# Fitting an antibody to the helices and loops of a TusD homolog

On the sulfurtransferase TusD homolog from Pseudomonas aeruginosa, this antibody Fv covers one face of a helix, the end of another and the loops around them. The surface mixes long, charged side chains with small nonpolar patches and exposed backbone.

Target sequence: MKFAIALFDPPHSPAARRALRFSEAALAGGHEIVRLFFYQDGVHSASANVVSGQDEFDLPAAWRELVERNGLDAVVCIAAALRRGVLNAEEAERYGRPGANLGAPWELSGLGQLHEAAQSADRLVCFGGDR

Starting antibody: VH: QVQLVQSGAEVKKPGASVKVSCKASGYTFKSTAVNWMRQAPGQGLEWMGWIATSSGRPTYADKFQGRVTFTLDTSISTAYMELSRLRSDDTAVYYCARVQRNSIGLKYWGQGTLVTVSS VL: DVVMTQSPLSLPVTLGQPASISCRSSQSLRSFLGLTQLHWYLQKPGQSPQLLIYLASRRASGVPDRFSGSGSGTDFTLKISRVEAEDVGVYYCMQQLGTPDTFGQGTKLEIK

Modelled complex:
């Protein structure tokens, strides 16, 4: 089965935890993740500047490892990211900011990437957002 | 058909460097990471680290930190492992390996590259 | 580092008889998601390693059903219900939970 996965909630949220659990379970079951998409507060999960507490499972590091080991197509919504201070090197320079906190494997792109993934996937699974 | 084809055997002197290549075919190169292992003659497998093909970010086992460098040339679907300041105990068969997409575990292995370090 | 300890290191077996290989880890291999990050490989003479079992108990594609894996936490077992001549080689367990990834010492299976 092909999944597109969208995360809307910040790092260390219950939804981020569930999204990671689902993603690893899907890969373990032989399913495909066609795109991982971070939107709204979910963009912070891709930030290099998120610090996990000493007693917390390091979810941002776990997301990075999952993406890098398995070659996942991982996209961060550019509009949501810029609004929240999540910038790659290009955008940090363009807007004259002190530094970037986003890099590979994460790609900045628009909501069209989520729309395309939803059309090509068998299921779109969303975690977090308004209830 | 997925294949990982490694460069040929090398004979080196102590203090030299060796660069082993691992070319992927039948598989999207920018997907799963490339892992590097070695096996000294008559010994078990030893993990050296991995490189993400999506980011180019390497992770090295502490034992090899400072002596090993992993690189990529995505234009020819090839990963490289370079080991410097070679010692006689670096004599081993070196393997590259990758996870099968949508699975876990190292499914695809190169044929191995024998590196012999002798004076 | 997570230390992986295999037993036995040498395993002579009569053709058609069962075989069992033990692997013990110095710490639990259960991930945050409850998946057991333990894999088994076979290296046949003169060949590269091949994946047999992943996540402690799941057979890789193309692996005969006479191979099975079990265990959780720190104690793991690979079983071969009926050993065939093609099963000769060295069996390795490997953990992928903690960096560095580590292998057991290997178990050499031979037909006696």
């Amino acid at each position: 089965m092909k999944f597109a996965i969208a995360l809307f909630d910040p790092p260390h949220s219950p939804a981020a935890r569930r999204a990671l659990r689902f993603s690893e379970a899907a890969l373990a079951g032989g399913h495909e993740i066609v795109r991982l998409f971070f939107y709204q507060d979910g963009v912070h999960s891709a930030s290099a500047n998120v610090v996990s507490g000493q007693d917390e499972f390091d979810l941002p590091a776990a997301w990075r490892e999952l993406v890098e080991r398995n070659g996942l197509d991982a996209v961060v919504c550019i509009a949501a990211a810029l609004r929240r201070g999540v910038l790659n090197a290009e955008e940090a320079e363009r807007y004259g900011r002190p530094g970037a906190n986003l890099g590979a494997p994460w790609e900045l792109s628009g909501l069209g990437q989520l729309h395309e993934a939803a059309q090509s996937a068998d299921r779109l699974v969303c975690f977090g957002g308004d209830r | 058909q997925v294949q990982l084809v490694q460069s040929g055997a090398e004979v080196k002197k102590p203090g030299a460097s060796v660069k082993v290549s691992c070319k992927a075919s039948g598989y999207t190169f920018k997907s799963t990471a490339v892992n590097w292992m070695r096996q000294a003659p008559g010994q078990g497998l030893e993990w050296m680290g991995w490189i993400a093909t999506s980011s180019g970010r390497p992770t090295y086992a502490d034992k090899f930190q400072g002596r090993v460098t992993f690189t990529l040339d995505t234009s020819i679907s090839t990963a490289y492992m370079e080991l410097s300041r070679l010692r006689s105990d670096d004599t081993a068969v070196y393997y590259c390996a990758r996870v099968q997409r949508n699975s876990i575990g190292l499914k695809y292995w190169g044929q191995g590259t024998l590196v012999t370090v002798s004076s | 580092d997570v230390v992986m300890t295999q037993s036995p290191l040498s395993l002579p077996v009569t053709l058609g008889q069962p075989a069992s290989i033990s692997c013990r880890s110095s710490q639990s291999l259960r991930s945050f998601l409850g998946l057991t990050q333990l894999h088994w490989y076979l290296q046949k003479p003169g060949q590269s390693p091949q994946l047999l079992i992943y996540l402690a108990s799941r057979r890789a594609s193309g692996v005969p059903d006479r191979f099975s894996g079990s265990g959780s936490g720190t104690d793991f077992t690979l079983k071969i219900s009926r050993v065939e001549a093609e099963d000769v080689g060295v069996y390795y367990c490997m953990q992928q939970l903690g960096t560095p990834d580590t292998f057991g010492q290997g178990t050499k299976l031979e037909i006696k």

The prefixes H: and L: mark the antibody's heavy and light chains, and residues without a prefix belong to the target. Numbering runs sequentially along each chain. The structures and binding effects here are model predictions, so experiments might tell a different story.

Each step mutates the incumbent, the best design so far, and is judged against it.

## Around the rim of the site

Step 1. What comes of asparagine in place of H:Ser31 and phenylalanine in place of L:Leu33?

Prediction: Binding is much weaker. In the incumbent, H:Ser31 makes a backbone hydrogen bond with Gly71, while L:Leu33 rests against Leu20, Arg21 and Glu24. The mutant cannot be placed reliably on the target, so its contacts offer no explanation.

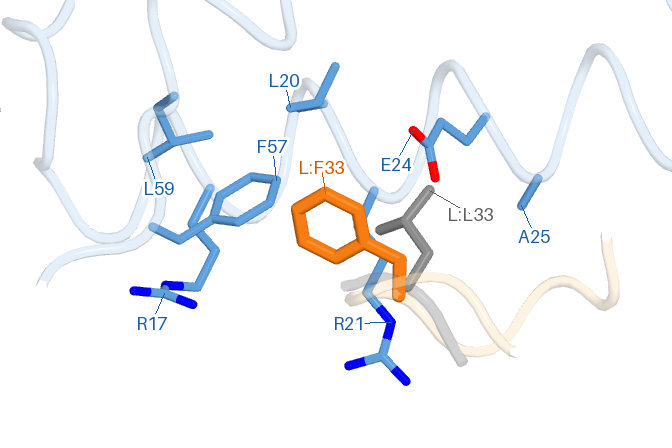
Phenylalanine (orange) in place of L:Leu33 (gray), with target residues including Leu20, Arg21 and Glu24 in blue. Dashes in these pictures mark polar contacts in a single prediction; the discussion ignores those that don't recur across predictions.

Step 2. How about lysine in place of H:Ala52 and methionine in place of H:Ser103?

Prediction: The effect on binding is negative. H:Ala52 sits against Glu68, and H:Ser103 grazes Leu27 and Asn70. Longer side chains may crowd these spots, though the new binding geometry is too uncertain to tell.

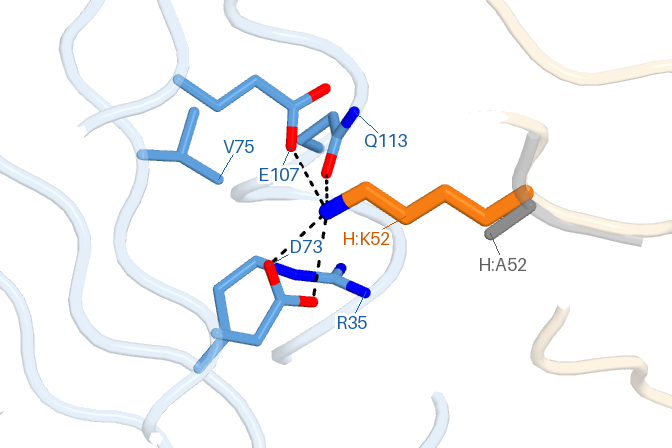
Lysine in place of H:Ala52, with the old binder overlaid on the new pose near Arg35, Asp73 and Glu107.

Step 3. What happens with tyrosine in place of both H:Ala33 and L:Phe32?

Prediction: Binding comes out far weaker. The backbone of H:Ala33 hydrogen-bonds to that of Arg69, and L:Phe32 lies against Arg17 and Phe57. A large ring could disturb the close backbone approach, but no trustworthy structure emerges to confirm this.

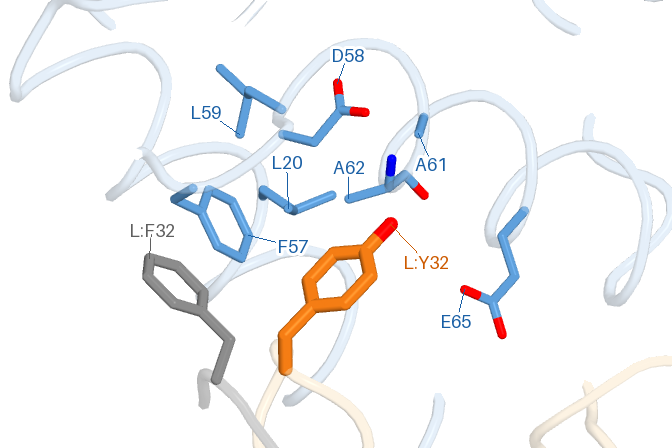
Tyrosine in place of L:Phe32, shown with Leu20, Phe57 and Leu59.

Step 4. And glutamine in place of both H:Thr32 and H:Ala33?

Prediction: The effect is strongly negative. The original residues meet Asn70 and the Arg69 backbone at the end of a target helix. Long polar side chains may fit poorly there, although their placement is unresolved.

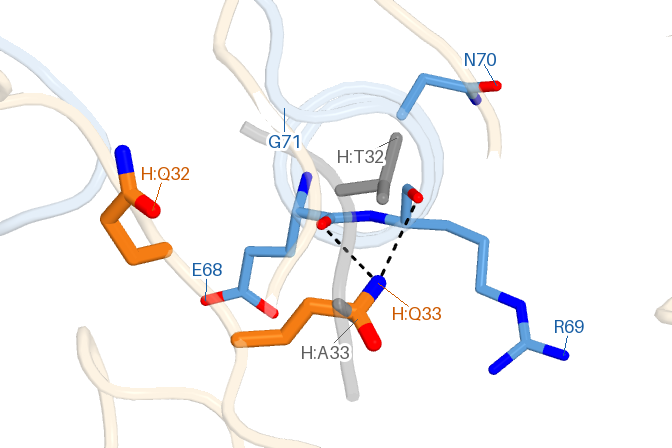
Glutamine in place of H:Thr32 and H:Ala33, beside Glu68, Arg69, Asn70 and Gly71.

Step 5. What follows from arginine in place of H:Asn102 and tryptophan in place of L:Leu55?

Prediction: Much weaker binding follows. H:Asn102 leans on His31 and Glu32, and L:Leu55 covers Ala28. Arginine near a glutamate looks attractive, but both mutations add bulk, and the model finds no dependable fit. The starting design remains the incumbent.

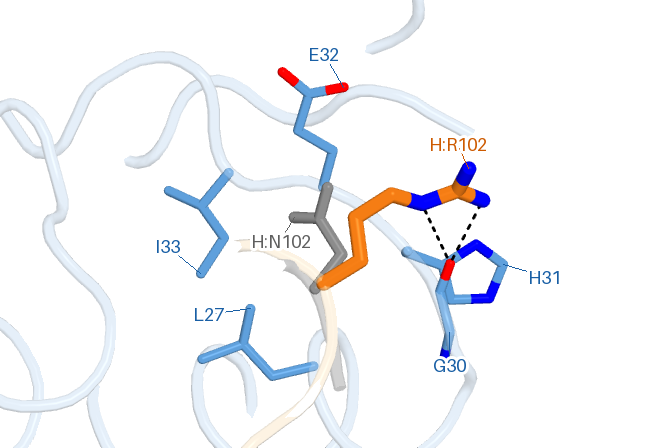
Arginine in place of H:Asn102, with Leu27, His31 and Glu32.

## The helix from Arg17 to Ala28 and its surroundings

Step 6. What comes of phenylalanine in place of L:Leu33 and tyrosine in place of L:Leu35?

Prediction: Binding is stronger, and both mutations enter the incumbent. L:Phe33 keeps the leucine's contacts with Leu20, Arg21 and Glu24 and also reaches Arg17 and Phe57. L:Tyr35 lies over Ala25 and Ala28, where leucine met Glu24.

The rings plausibly cover more of the helix, whose small alanines leave room for a broad side chain. The same phenylalanine appears in step 1, so its companions evidently matter.

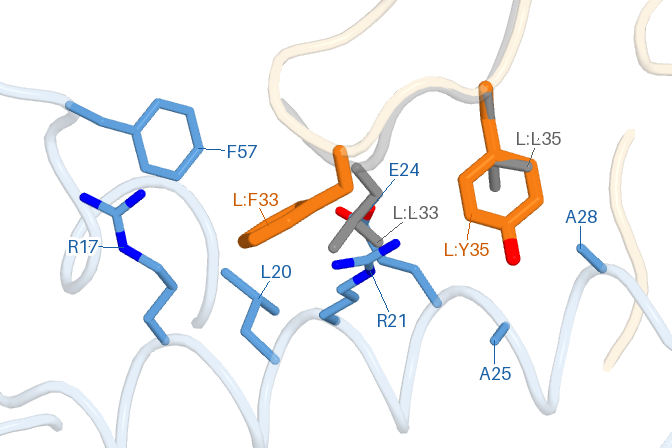
Phenylalanine in place of L:Leu33 and tyrosine in place of L:Leu35, with Arg17, Arg21, Glu24 and Ala28.

Step 7. How about asparagine in place of H:Ser31, isoleucine in place of both H:Val34 and H:Thr53, and leucine in place of L:Tyr35?

Prediction: There is a large negative effect. H:Ser31 now only brushes Glu68 and Gly71, and H:Val34 and H:Thr53 have no lasting target contact. Removing the tyrosine from Ala25 and Ala28 may contribute, but the mutant's position is uncertain and no mutation can be singled out.

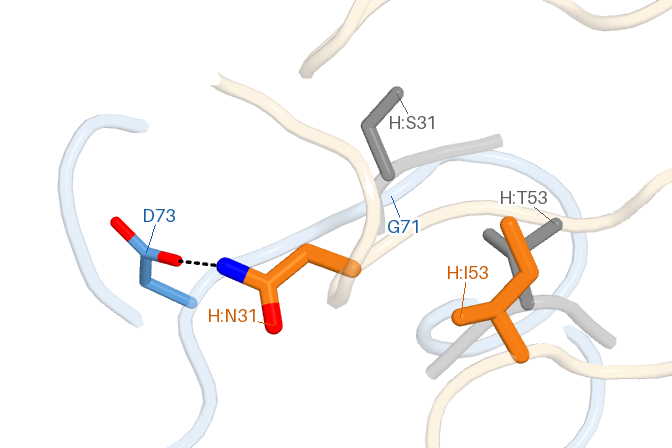
Asparagine in place of H:Ser31 and isoleucine in place of H:Thr53, with Gly71 and Asp73.

Step 8. What does aspartate in place of L:Gln96 do?

Prediction: It weakens binding. The glutamine lightly touches Arg69, whereas aspartate makes no consistent contact with the target. The shorter side chain probably brings a charge to the interface without reaching a partner. A new hydrogen bond from L:Tyr35 to the Ala25 backbone does not compensate.

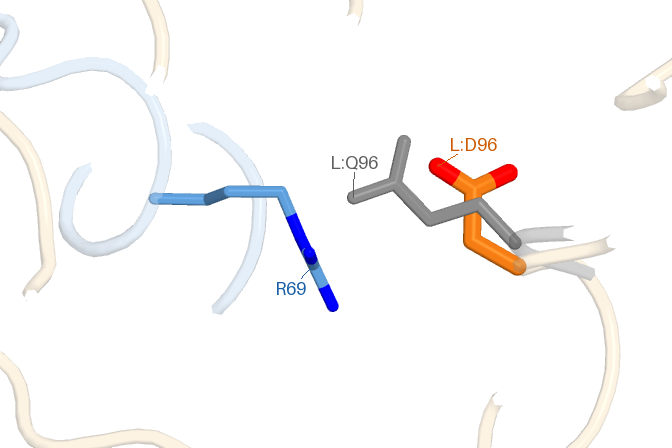
Aspartate in place of L:Gln96, shown with Arg69.

## Arg17, Phe57 and the loops across the site

Step 9. What happens with glutamate in place of L:Phe32 and lysine in place of L:Arg58?

Prediction: Binding is essentially unchanged, and the incumbent stays. L:Glu32 forms a salt bridge with Arg17 and, like the phenylalanine, contacts Phe57. L:Lys58 still touches Ala28 but lacks the arginine's hydrogen bond to its backbone, and L:Phe33 loses Phe57. Gains and losses may cancel.

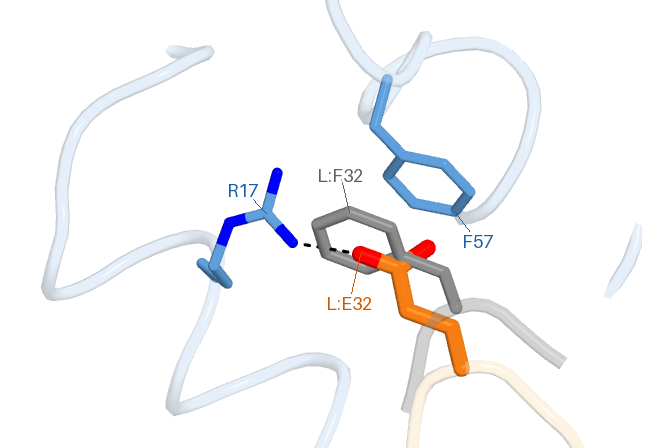
Glutamate in place of L:Phe32, beside Arg17 and Phe57.

Step 10. What if glutamate in place of L:Phe32 comes with glutamate in place of H:Arg57?

Prediction: The effect is slightly negative. L:Glu32 again pairs with Arg17. H:Glu57 gives up the arginine's salt bridge to Glu68 and finds no steady partner, while H:Arg101 gains contact with Gly71. The loss may be softened because H:Arg57 also lies near the like-charged Arg64.

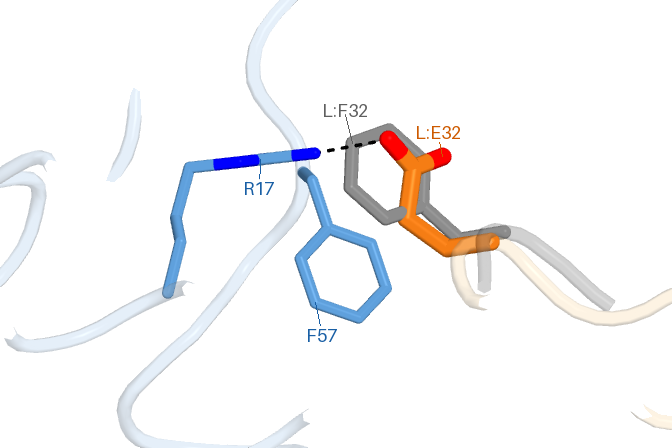
Arg17 and Phe57 alongside glutamate in place of L:Phe32.

Step 11. What results from histidine in place of H:Ser54, tyrosine in place of H:Ile104, leucine in place of L:Phe32 and phenylalanine in place of L:Tyr54?

Prediction: Binding is far weaker. In the incumbent, H:Ser54 skims Glu68, Ala104 and Pro105, and L:Phe32 covers Arg17 and Phe57. H:Ile104 rests on Ala28, which L:Tyr54 just reaches. Without a credible arrangement for the mutant, the cause stays open.

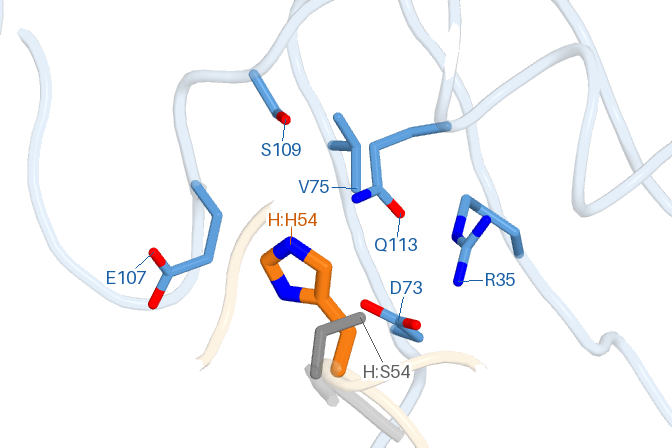
Histidine in place of H:Ser54, with the old binder overlaid on the new pose near Arg35, Asp73 and Val75.

Step 12. What results from asparagine in place of H:Ser31, glycine in place of H:Ser103, and tyrosine in place of both L:Phe32 and L:Gln37?

Prediction: The effect is positive, and all four mutations are carried forward. L:Tyr32 keeps the ring's contacts with Arg17 and Phe57 and adds a hydrogen bond to Arg17. L:Tyr37 touches and hydrogen-bonds to Glu24, where glutamine had no steady contact. H:Gly103 turns a glancing approach to Asn70 into a backbone hydrogen bond, while H:Asn31 remains peripheral.

Elsewhere, L:Ser31 gains a hydrogen bond to Glu24 and L:Thr99 to Arg69. H:Thr32 leaves Asn70, H:Ala52 leaves Glu68, and H:Ser55 loses its hydrogen bond to Glu68. The new polar contacts may outweigh these losses, but the credit belongs to the group.

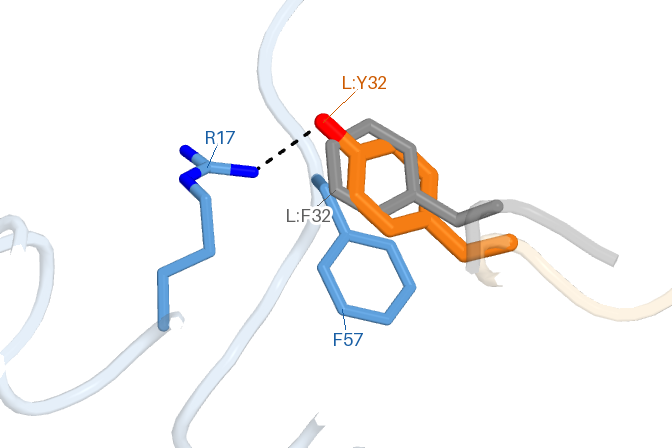
Tyrosine in place of L:Phe32, with Arg17 and Phe57.

Step 13. What does leucine in place of L:Phe33 do now?

Prediction: Binding becomes much weaker. The phenylalanine spans Arg17, Leu20, Arg21 and Glu24, and with leucine restored the complex is no longer well defined. This lone reversal shows that the ring matters in the current design, probably because it covers more of the helix.

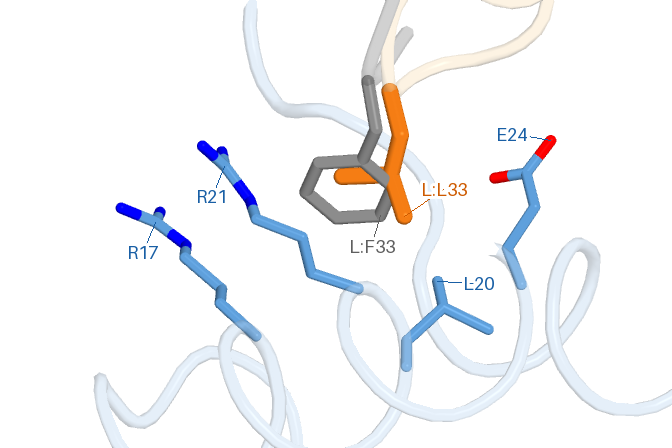
Leucine in place of L:Phe33, with Arg17, Leu20, Arg21 and Glu24.

## The stretch from Glu68 to Gly71

Step 14. How about leucine in place of H:Ala33?

Prediction: Binding is stronger, making this the new incumbent. By now the alanine only grazes Glu68 through Gly71, whereas leucine settles against Asn70 and Gly71. H:Asn102 gains hydrogen bonds to Asn70 and the Leu27 backbone, and L:Tyr37 replaces L:Thr99 in bonding to Arg69. H:Trp50 loses its packing against Glu68, as does L:Tyr37 against Glu24.

Leucine seems to fill a gap. Size alone is an unlikely explanation, since tyrosine and glutamine fare poorly here, although both come with another mutation in an earlier design.

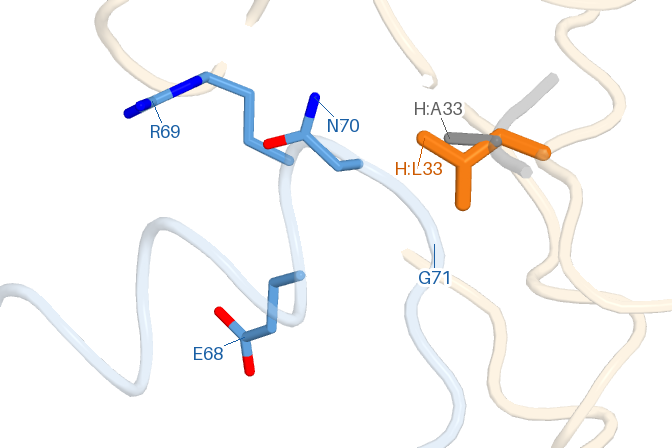
Leucine in place of H:Ala33, beside Glu68, Arg69, Asn70 and Gly71.

Step 15. What happens with methionine in place of H:Arg57, tyrosine in place of H:Asn102, isoleucine in place of L:Tyr32 and aspartate in place of L:Gln96?

Prediction: The effect is sharply negative. Every replaced residue makes a polar contact. H:Arg57 pairs with Glu68, and hydrogen bonds link H:Asn102 to Leu27 and Asn70, L:Tyr32 to Arg17, and L:Gln96 to the Arg69 backbone. Disturbing them together is a plausible cause, though the mutant's own contacts cannot be trusted.

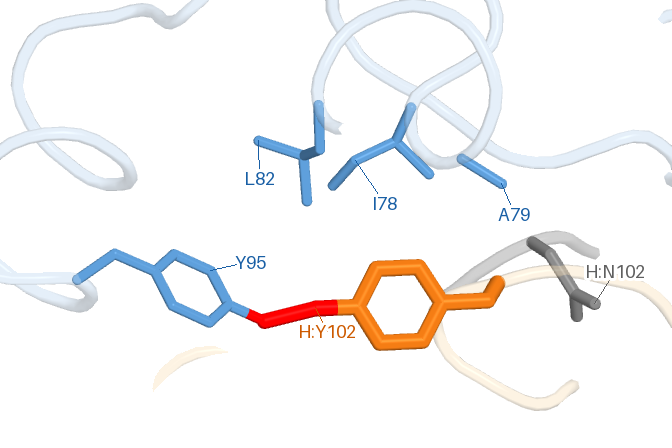
Tyrosine in place of H:Asn102, with the old binder overlaid on the new pose near Ile78, Leu82 and Tyr95.

Step 16. What comes of lysine in place of H:Arg57 and isoleucine in place of L:Tyr35?

Prediction: The effect is roughly neutral, so neither is kept. Lysine preserves the Glu68 salt bridge and Ala104 contact but sits near the positive Arg64. Isoleucine retains Glu24 and Ala28 while losing Ala25.

Elsewhere, H:Arg101, H:Ile104 and L:Tyr37 gain packing. H:Leu33 slips off Asn70, and the hydrogen bonds from H:Asn102 to Asn70 and L:Tyr37 to Arg69 disappear. These exchanges appear to balance.

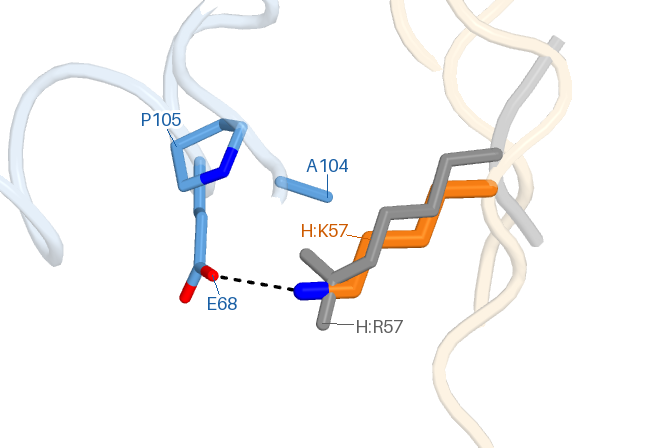
Lysine in place of H:Arg57, with Glu68, Ala104 and Pro105.

## The interface as a whole

The best design is the one from step 14, with predicted binding far stronger than at the start. It carries H:Asn31, H:Leu33, H:Gly103, L:Tyr32, L:Phe33, L:Tyr35 and L:Tyr37.

Final antibody: VH: QVQLVQSGAEVKKPGASVKVSCKASGYTFKNTLVNWMRQAPGQGLEWMGWIATSSGRPTYADKFQGRVTFTLDTSISTAYMELSRLRSDDTAVYYCARVQRNGIGLKYWGQGTLVTVSS VL: DVVMTQSPLSLPVTLGQPASISCRSSQSLRSYFGYTYLHWYLQKPGQSPQLLIYLASRRASGVPDRFSGSGSGTDFTLKISRVEAEDVGVYYCMQQLGTPDTFGQGTKLEIK

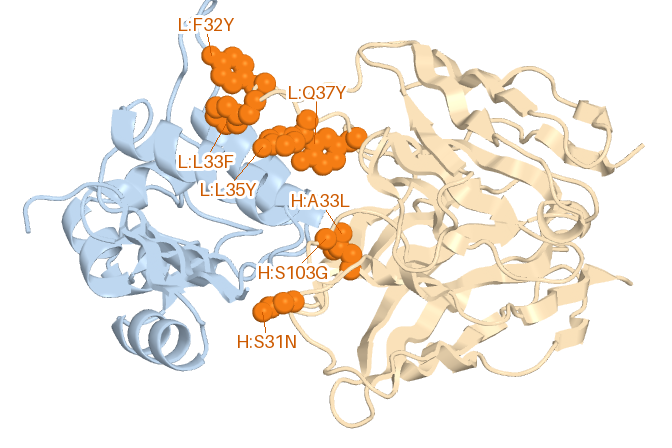
The final complex, with the target pale blue, the binder pale orange and side chains that differ from the start as orange spheres.

Along the helix from Arg17 to Ala28, the predictions favor broad aromatic coverage. L:Phe33 has the clearest individual support. L:Tyr32 and L:Tyr37 add hydrogen bonds to Arg17, Glu24 and Arg69, and L:Tyr35 covers the alanines, though all arrive with other mutations. There is some latitude: glutamate at L:32 and isoleucine at L:35 each appear in a neutral pair.

From Glu68 to Gly71, the predictions favor a medium-sized nonpolar side chain at H:33, a positive charge at H:57 facing Glu68, and glutamine over aspartate at L:96. The best model also grips exposed target backbone through H:Asn31, H:Asn102 and L:Arg58, and pairs H:Arg101 with Glu32.

They argue against shrinking L:Phe33 to leucine, adding an acid merely because an arginine is nearby, or replacing several polar contacts at once. More tentatively, they disfavor bulky replacements at H:52, H:54, H:102 through H:104 and L:55, which are tested only in combinations.